User: The target is a copper chaperone from a Spirochaetaceae bacterium.

Target sequence: MGLFAKKKSRMLLTVPEMSCGHCEAKIQTLLGALPQVKEVKADSKSKIATLTLEQDAEPSLESISEALSGSGYSAQPKA

Starting minibinder: SEEIHTAITYIKIIIEDINDDIKYAIKYLRKNGGKMSAKMIRLAFREIRINRAMKKTLEEILAILKKLA

All structures and binding outcomes here are computed predictions, not measurements.

The starting design is our reference. Its His5 touches target Lys45 and Ser46, Thr9 hydrogen-bonds to Asp43 and Ser46 while resting on Ile48, and Asp20 pairs with Lys8. What is the effect of H5Y, T9N and D20E on binding?

Advisor: Strongly negative, as predicted. The mutant has no reliable placement on the target, so its contacts are unknown. Disturbing the snug fit of binder Thr9 may contribute, but the three replacements cannot be separated.

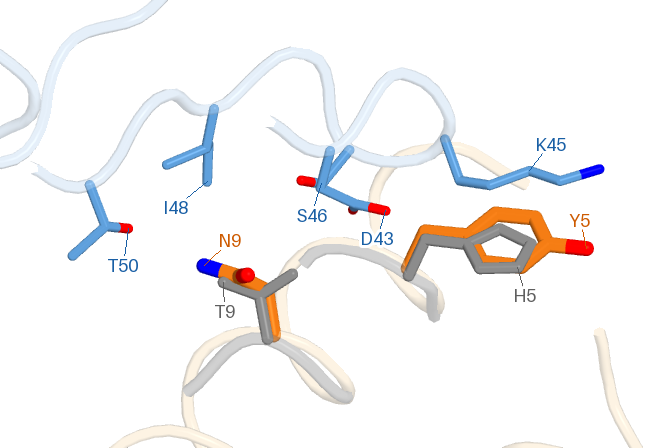
T9N and H5Y near target Asp43, Lys45, Ser46 and Ile48, with old side chains gray, new ones orange and target residues blue. Only one of the repeated predictions is pictured each time, with dashes for its possible hydrogen bonds; the text goes by what most predictions agree on, which may be fewer bonds.

User: Binder Glu16 forms salt bridges with target Lys8, Arg10 and Lys41, close to the like-charged Glu39. Imagine a mutant with only E16D and, at the hydrogen-bonding threonine, T9I. How does its affinity compare?

Advisor: Predicted affinity is comparable, so the reference stays. Binder Ile9 lies against target Asp43 without the hydrogen bonds, the shorter Asp16 reaches only Lys41, and binder Ile13 loses Thr50. This suggests that the threonine's hydroxyl is dispensable.

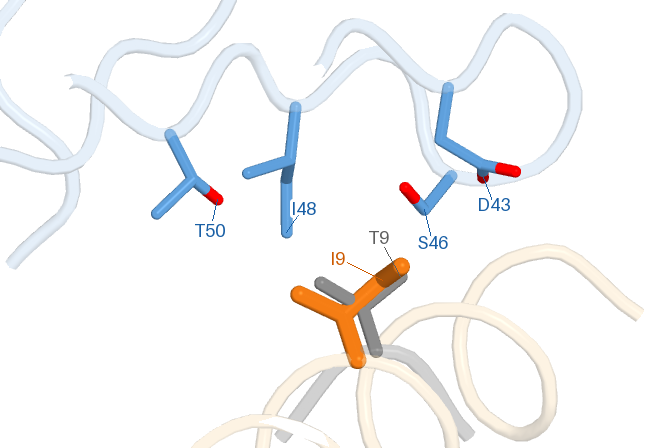
T9I beside target Asp43, Ser46 and Ile48.

User: Binder Tyr28 rests against target Phe4, which Ala25 only grazes. Does combining A25L and Y28A with E16D sacrifice binding strength?

Advisor: No, modelled strength is preserved, and the reference is unchanged. Binder Asp16 now pairs with target Lys8 and Arg10. Binder positions 28, 36 and 44 lose Phe4 and Asp21 loses Ala5, but Leu25 and Tyr24 meet target Leu3, and Tyr24 hydrogen-bonds to the Gly2 backbone. These gains may offset the losses.

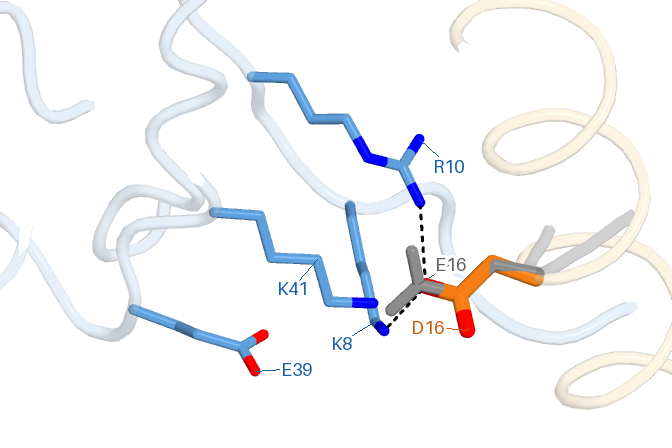
E16D among target Lys8, Arg10, Glu39 and Lys41.

User: Met40, on the binder's second helix, also touches target Phe4. With M40Q, plus E16Y at the salt-bridging glutamate, is the binder stronger or weaker?

Advisor: Much weaker in the prediction, with no dependable bound arrangement. Tyrosine removes the negative charge that aspartate preserves, and glutamine offers a polar amide to an aromatic ring. Either could be costly.

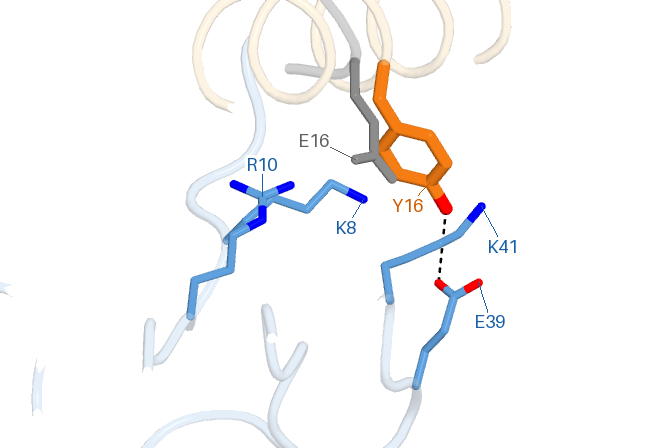
E16Y with target Lys8, Arg10, Glu39 and Lys41.

User: Binder Tyr24 and Ala44 contact target Phe4 from different helices, while Glu16 faces the basic cluster. Classify the E16W, Y24H and A44E mutant as affinity-enhancing, affinity-reducing or neutral.

Advisor: Predicted to be sharply affinity-reducing. No trustworthy complex emerges. Tryptophan cannot replace the salt bridges, and a charge at binder position 44 plausibly suits the target's phenyl ring poorly.

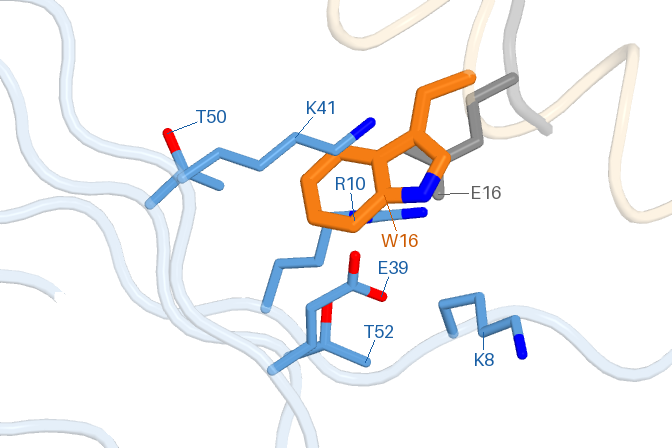
E16W near target Lys8, Arg10, Glu39 and Lys41.

User: Binder Thr9 hydrogen-bonds to target Asp43 and Ser46, and Met40 leans on Phe4. Is T9N with M40F likely to strengthen binding?

Advisor: No, it is expected to weaken it. Binder Asn9 only skims its target neighbours. Phe40 touches target Leu3 and Phe4, and binder Glu47 adds packing against Leu3, but Ile13 loses target Leu12, Glu16 loses Lys8 and Met36 loses Phe4. Asparagine may fill its site less well than branched threonine, though the larger Phe40 could also shift the fit.

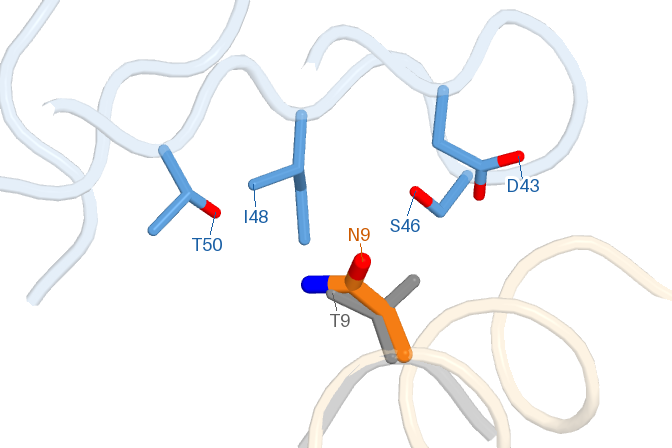
T9N facing target Asp43, Ser46, Ile48 and Thr50.

User: Binder Asp17 pairs with target Arg10, Tyr24 touches Phe4, and Glu47 contacts Gly2 and hydrogen-bonds to the Leu3 backbone. What is the effect of D17G, Y24W and E47Y?

Advisor: Negative by a wide computed margin, leaving the binding mode uncertain. Glycine removes a salt-bridge partner and tends to loosen helices, which is one possible cause alongside the two bulky aromatics.

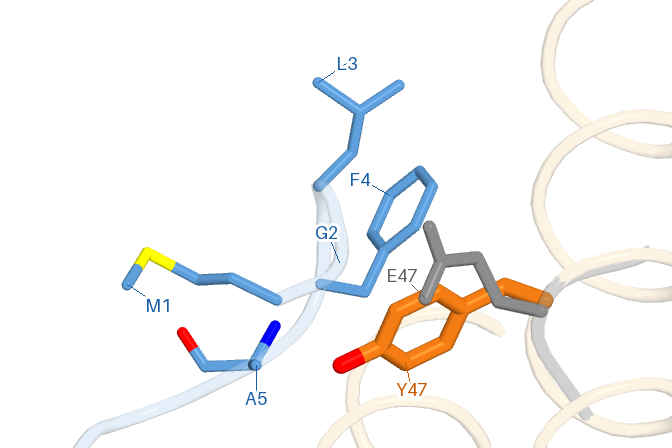
E47Y, overlaid on the reference pose, near target Gly2, Leu3 and Phe4.

User: Binder His5 sits against target Lys45 and Ser46, and Tyr28 against Phe4. How would affinity compare with just H5N and Y28K?

Advisor: It is roughly unchanged in the prediction, and neither replacement is kept. Binder Asn5 retains both neighbours, while Lys28 and Tyr24 contact target Leu3. Binder Asp21 trades packing on target Ala5 for a hydrogen bond to its backbone, Ile13 loses Thr50, and Met36 loses Phe4. Neither original ring appears essential.

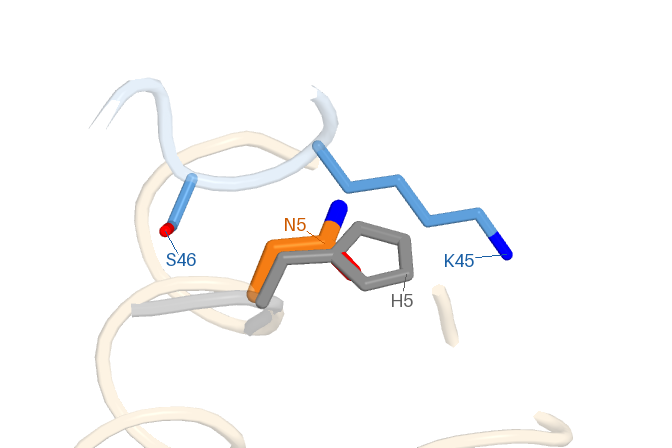
H5N beside target Lys45 and Ser46.

User: Binder Asp17 and Asp20 form salt bridges with target Arg10 and Lys8, respectively. Do D17F and D20G sacrifice binding strength?

Advisor: Yes, a great deal of predicted strength is lost, and the binder finds no convincing position. Two acids on neighbouring helical turns disappear together, probably undermining the charge match with this basic stretch of the target.

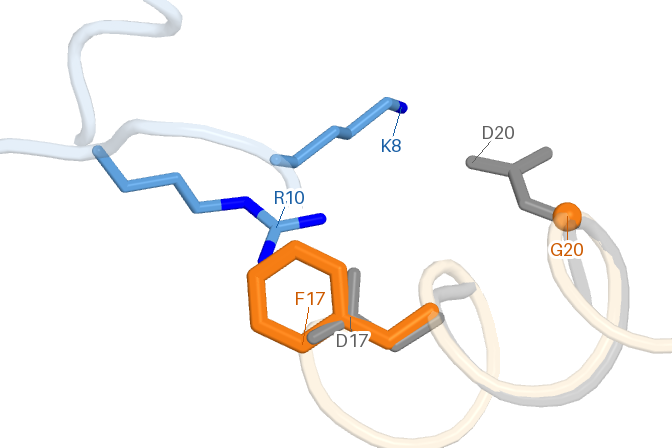
D17F and D20G, overlaid on the reference pose, with target Lys8 and Arg10.

User: Binder Asp21 touches target Ala5, Asp17 pairs with Arg10, and Thr9 nestles among Asp43, Ser46 and Ile48. Would T9Y, D17Q and D21I make a stronger or weaker binder?

Advisor: A far weaker one is predicted, with no contacts reliable enough to describe. Glutamine can hydrogen-bond but lacks aspartate's charge, and tyrosine may be too large for the threonine's site. The contribution of D21I is unclear.

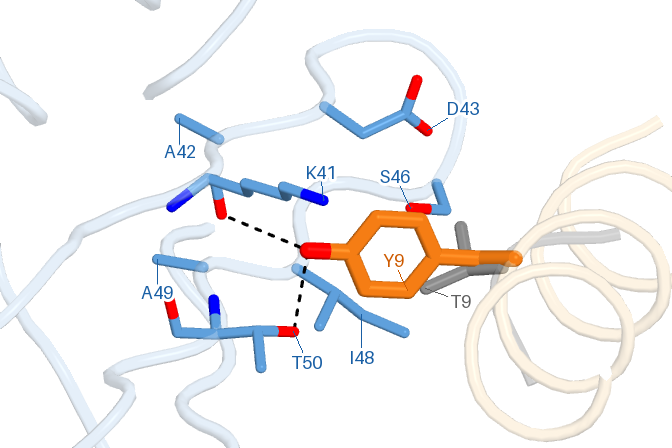
T9Y among target Lys41, Asp43, Ser46 and Ile48.

User: Binder Glu2 lies against target Ser46 and Lys47, while Glu16 and Asp17 share Arg10 as a partner. How do you classify E2R, E16Y and D17L together?

Advisor: Strongly affinity-reducing, as modelled, with no well-defined complex. Both acids serving target Arg10 are gone, and binder Arg2 would bring positive charge near target Lys47, so poorer electrostatic attraction is a likely explanation.

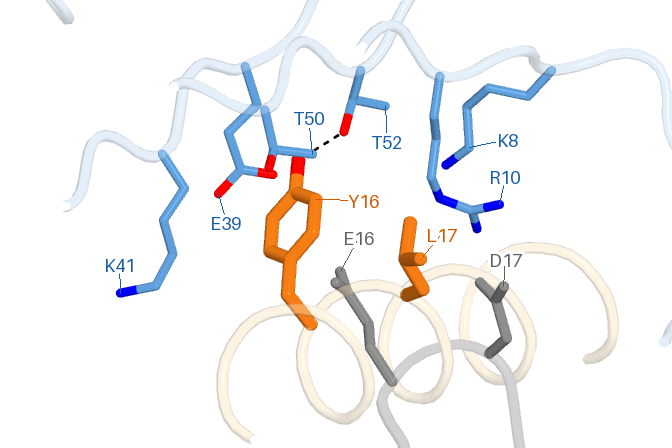
E16Y and D17L near target Lys8, Arg10, Glu39 and Lys41.

User: Binder Tyr10 rests on target Leu12, in a strand, and Glu2 on Ser46 and Lys47. Is E2W with Y10I likely to strengthen binding?

Advisor: No, the prediction is weaker binding. Neither new side chain keeps a consistent hold on the target, although binder Glu47 gains packing against target Leu3. Isoleucine may lack tyrosine's reach, and tryptophan's large surface probably offers little without a partner.

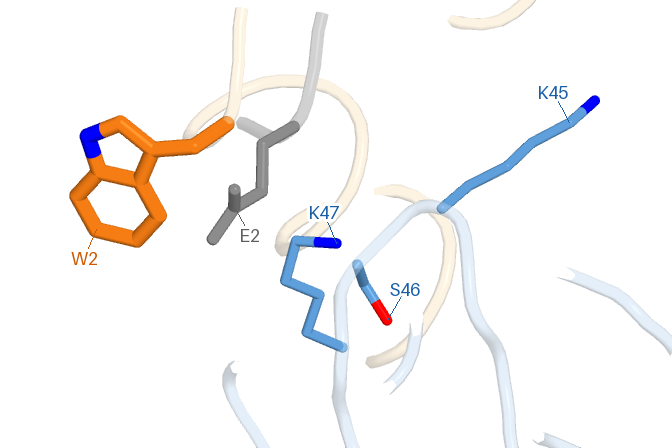
E2W beside target Lys45, Ser46 and Lys47.

User: Binder Asp21 contacts target Ala5, Tyr24 lies against Phe4, and Ala25 just brushes that ring. What is the effect of D21N, Y24E and A25T?

Advisor: Positive, according to the prediction, and this mutant becomes the reference. Binder Thr25 now packs against target Phe4, Glu24 meets Ala5, and Asn21 makes only glancing contacts. Binder Asp17 gains target Lys7, while Met36 loses Phe4. Threonine's extra bulk may support the ring better than alanine, and Glu24 restores the charge removed at position 21, but no replacement can be credited alone.

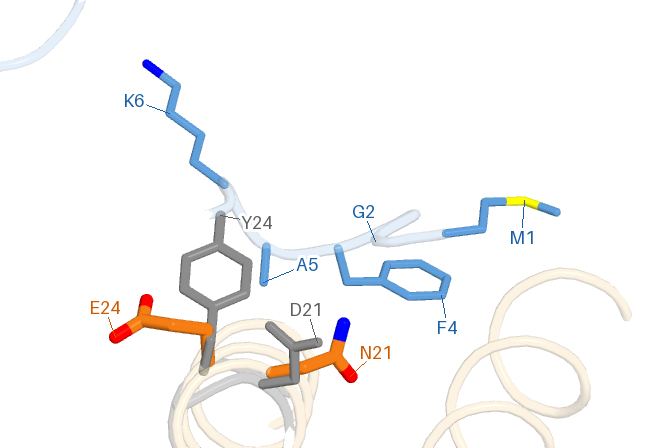
D21N and Y24E near target Met1, Gly2, Phe4 and Ala5.

User: Binder Thr9 still hydrogen-bonds to target Asp43 and Ser46 and touches Ile48, while Ile18 has no lasting target contact. Imagine adding only T9V and I18H. How does affinity compare?

Advisor: Predicted affinity is higher, and both replacements join the reference. Binder Val9 fits against target Asp43 and Ile48 without the hydrogen bonds. Valine has nearly threonine's shape and may be easier to bury because it has no hydroxyl to strip of water. His18 makes no regular target contact either, so the contacts do not explain any part it plays.

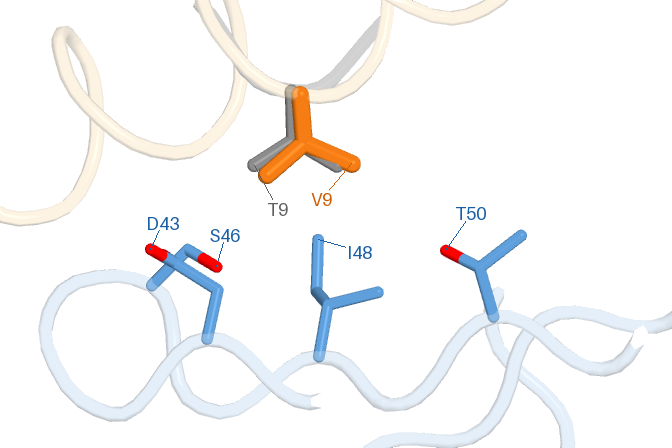
T9V against target Asp43, Ser46 and Ile48.

User: In this reference, binder Tyr10 touches target Leu12 and Lys78, Leu43 grazes Phe4, and Glu47 contacts Phe4 while hydrogen-bonding to the Leu3 backbone. Do Y10Q, L43M and E47I sacrifice strength?

Advisor: Yes, computed strength falls, so the reference stands. Binder Gln10 only brushes target Lys78, Met43 scarcely reaches Leu3, and Val9 loses Ile48. Ile47 contacts target Met1, Leu3 and Phe4, but its side chain cannot hydrogen-bond. The new nonpolar contacts apparently fail to repay the lost packing and backbone bond.

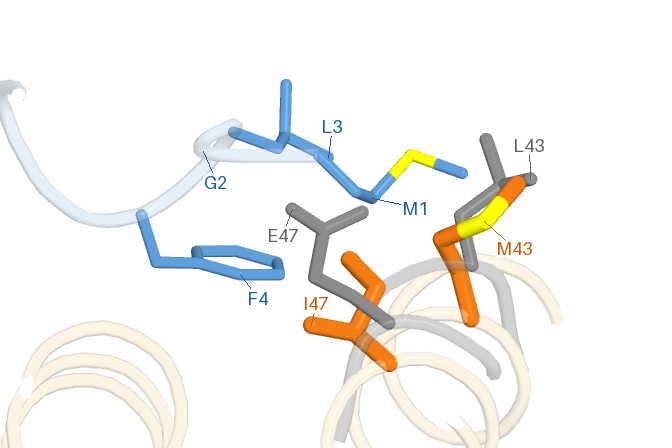
E47I and L43M near target Met1, Gly2, Leu3 and Phe4.

User: Binder Val9 sits on target Asp43 and Ile48, and Glu47 holds Leu3 and Phe4. With V9F and E47Y, is the binder stronger or weaker?

Advisor: Far weaker, as modelled. Binder Phe9 keeps both neighbours and adds target Lys41, while Tyr47 retains Phe4 but loses the backbone bond. Binder Tyr10, Asp17 and Met40 gain target Ile48, Lys8 and Leu3, respectively, yet Ile13 loses Arg10 and Leu12, and Glu16 loses Lys8. The ring at position 9 may lever the helix out of its seat, though E47Y could share the blame.

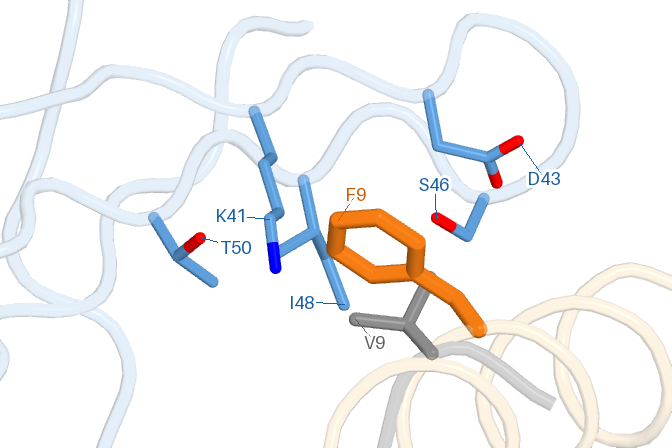
V9F among target Lys41, Asp43, Ser46 and Ile48.

User: Binder Asp17 now forms salt bridges with target Lys7 and Arg10, Asn21 lightly touches Gly2 and Ala5, and Glu47 bonds to the Leu3 backbone. Classify the D17P, N21S and E47I mutant.

Advisor: Heavily affinity-reducing in the prediction, with no credible docked structure. Proline removes the charge and lacks the backbone NH needed within a helix, making it a plausible cause. Isoleucine also forfeits the glutamate's hydrogen bond.

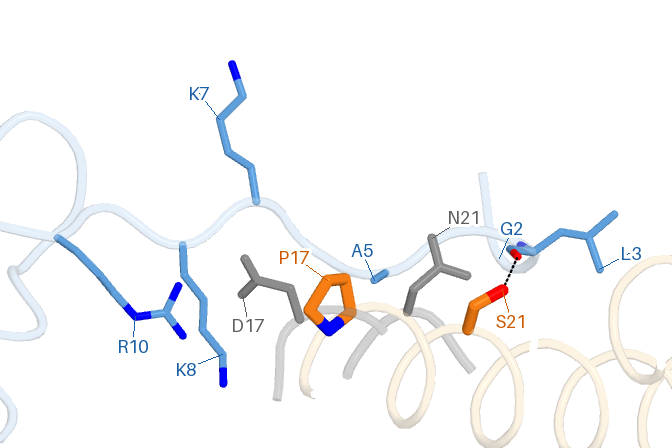
D17P and N21S near target Gly2, Ala5, Lys7 and Arg10.

User: Which design is best overall, and what does this target want from a binder?

Advisor: The best carries T9V, I18H, D21N, Y24E and A25T. It has a confidently modelled interface and is predicted to bind far better than the starting design.

Final sequence: SEEIHTAIVYIKIIIEDHNDNIKETIKYLRKNGGKMSAKMIRLAFREIRINRAMKKTLEEILAILKKLA

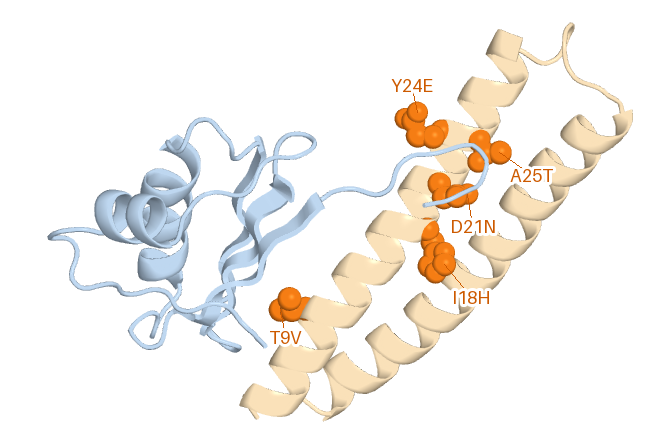
The final complex, with the target pale blue, the binder pale orange and side chains that differ from the start as orange spheres.

The predictions favor acids at binder positions 16, 17 and 20, facing target Lys7, Lys8, Arg10 and Lys41. Position 16 accepts glutamate or aspartate. Every mutant lacking the acid at 16 or 17 fares far worse, although each also carries other replacements.

Against the target's strands, they favor a compact, branched residue at binder position 9, with valine in the best design and threonine or isoleucine tolerated. Binder Thr6 covers target Ile48, Tyr10 reaches Leu12 and Lys78, and Ile13 lies across Arg10, Leu12 and Thr50. At the target's N-terminal loop, binder Thr25, Tyr28, Met40 and Ala44 give Phe4 a largely nonpolar cradle, in which Tyr28 seems replaceable, while Glu47 hydrogen-bonds to the Leu3 backbone.

Judging from these combined replacements, the predictions argue against neutralizing the central acids, putting glycine or proline among them, placing asparagine or an aromatic ring at position 9, shortening Tyr10, or trading Glu47 for isoleucine or tyrosine.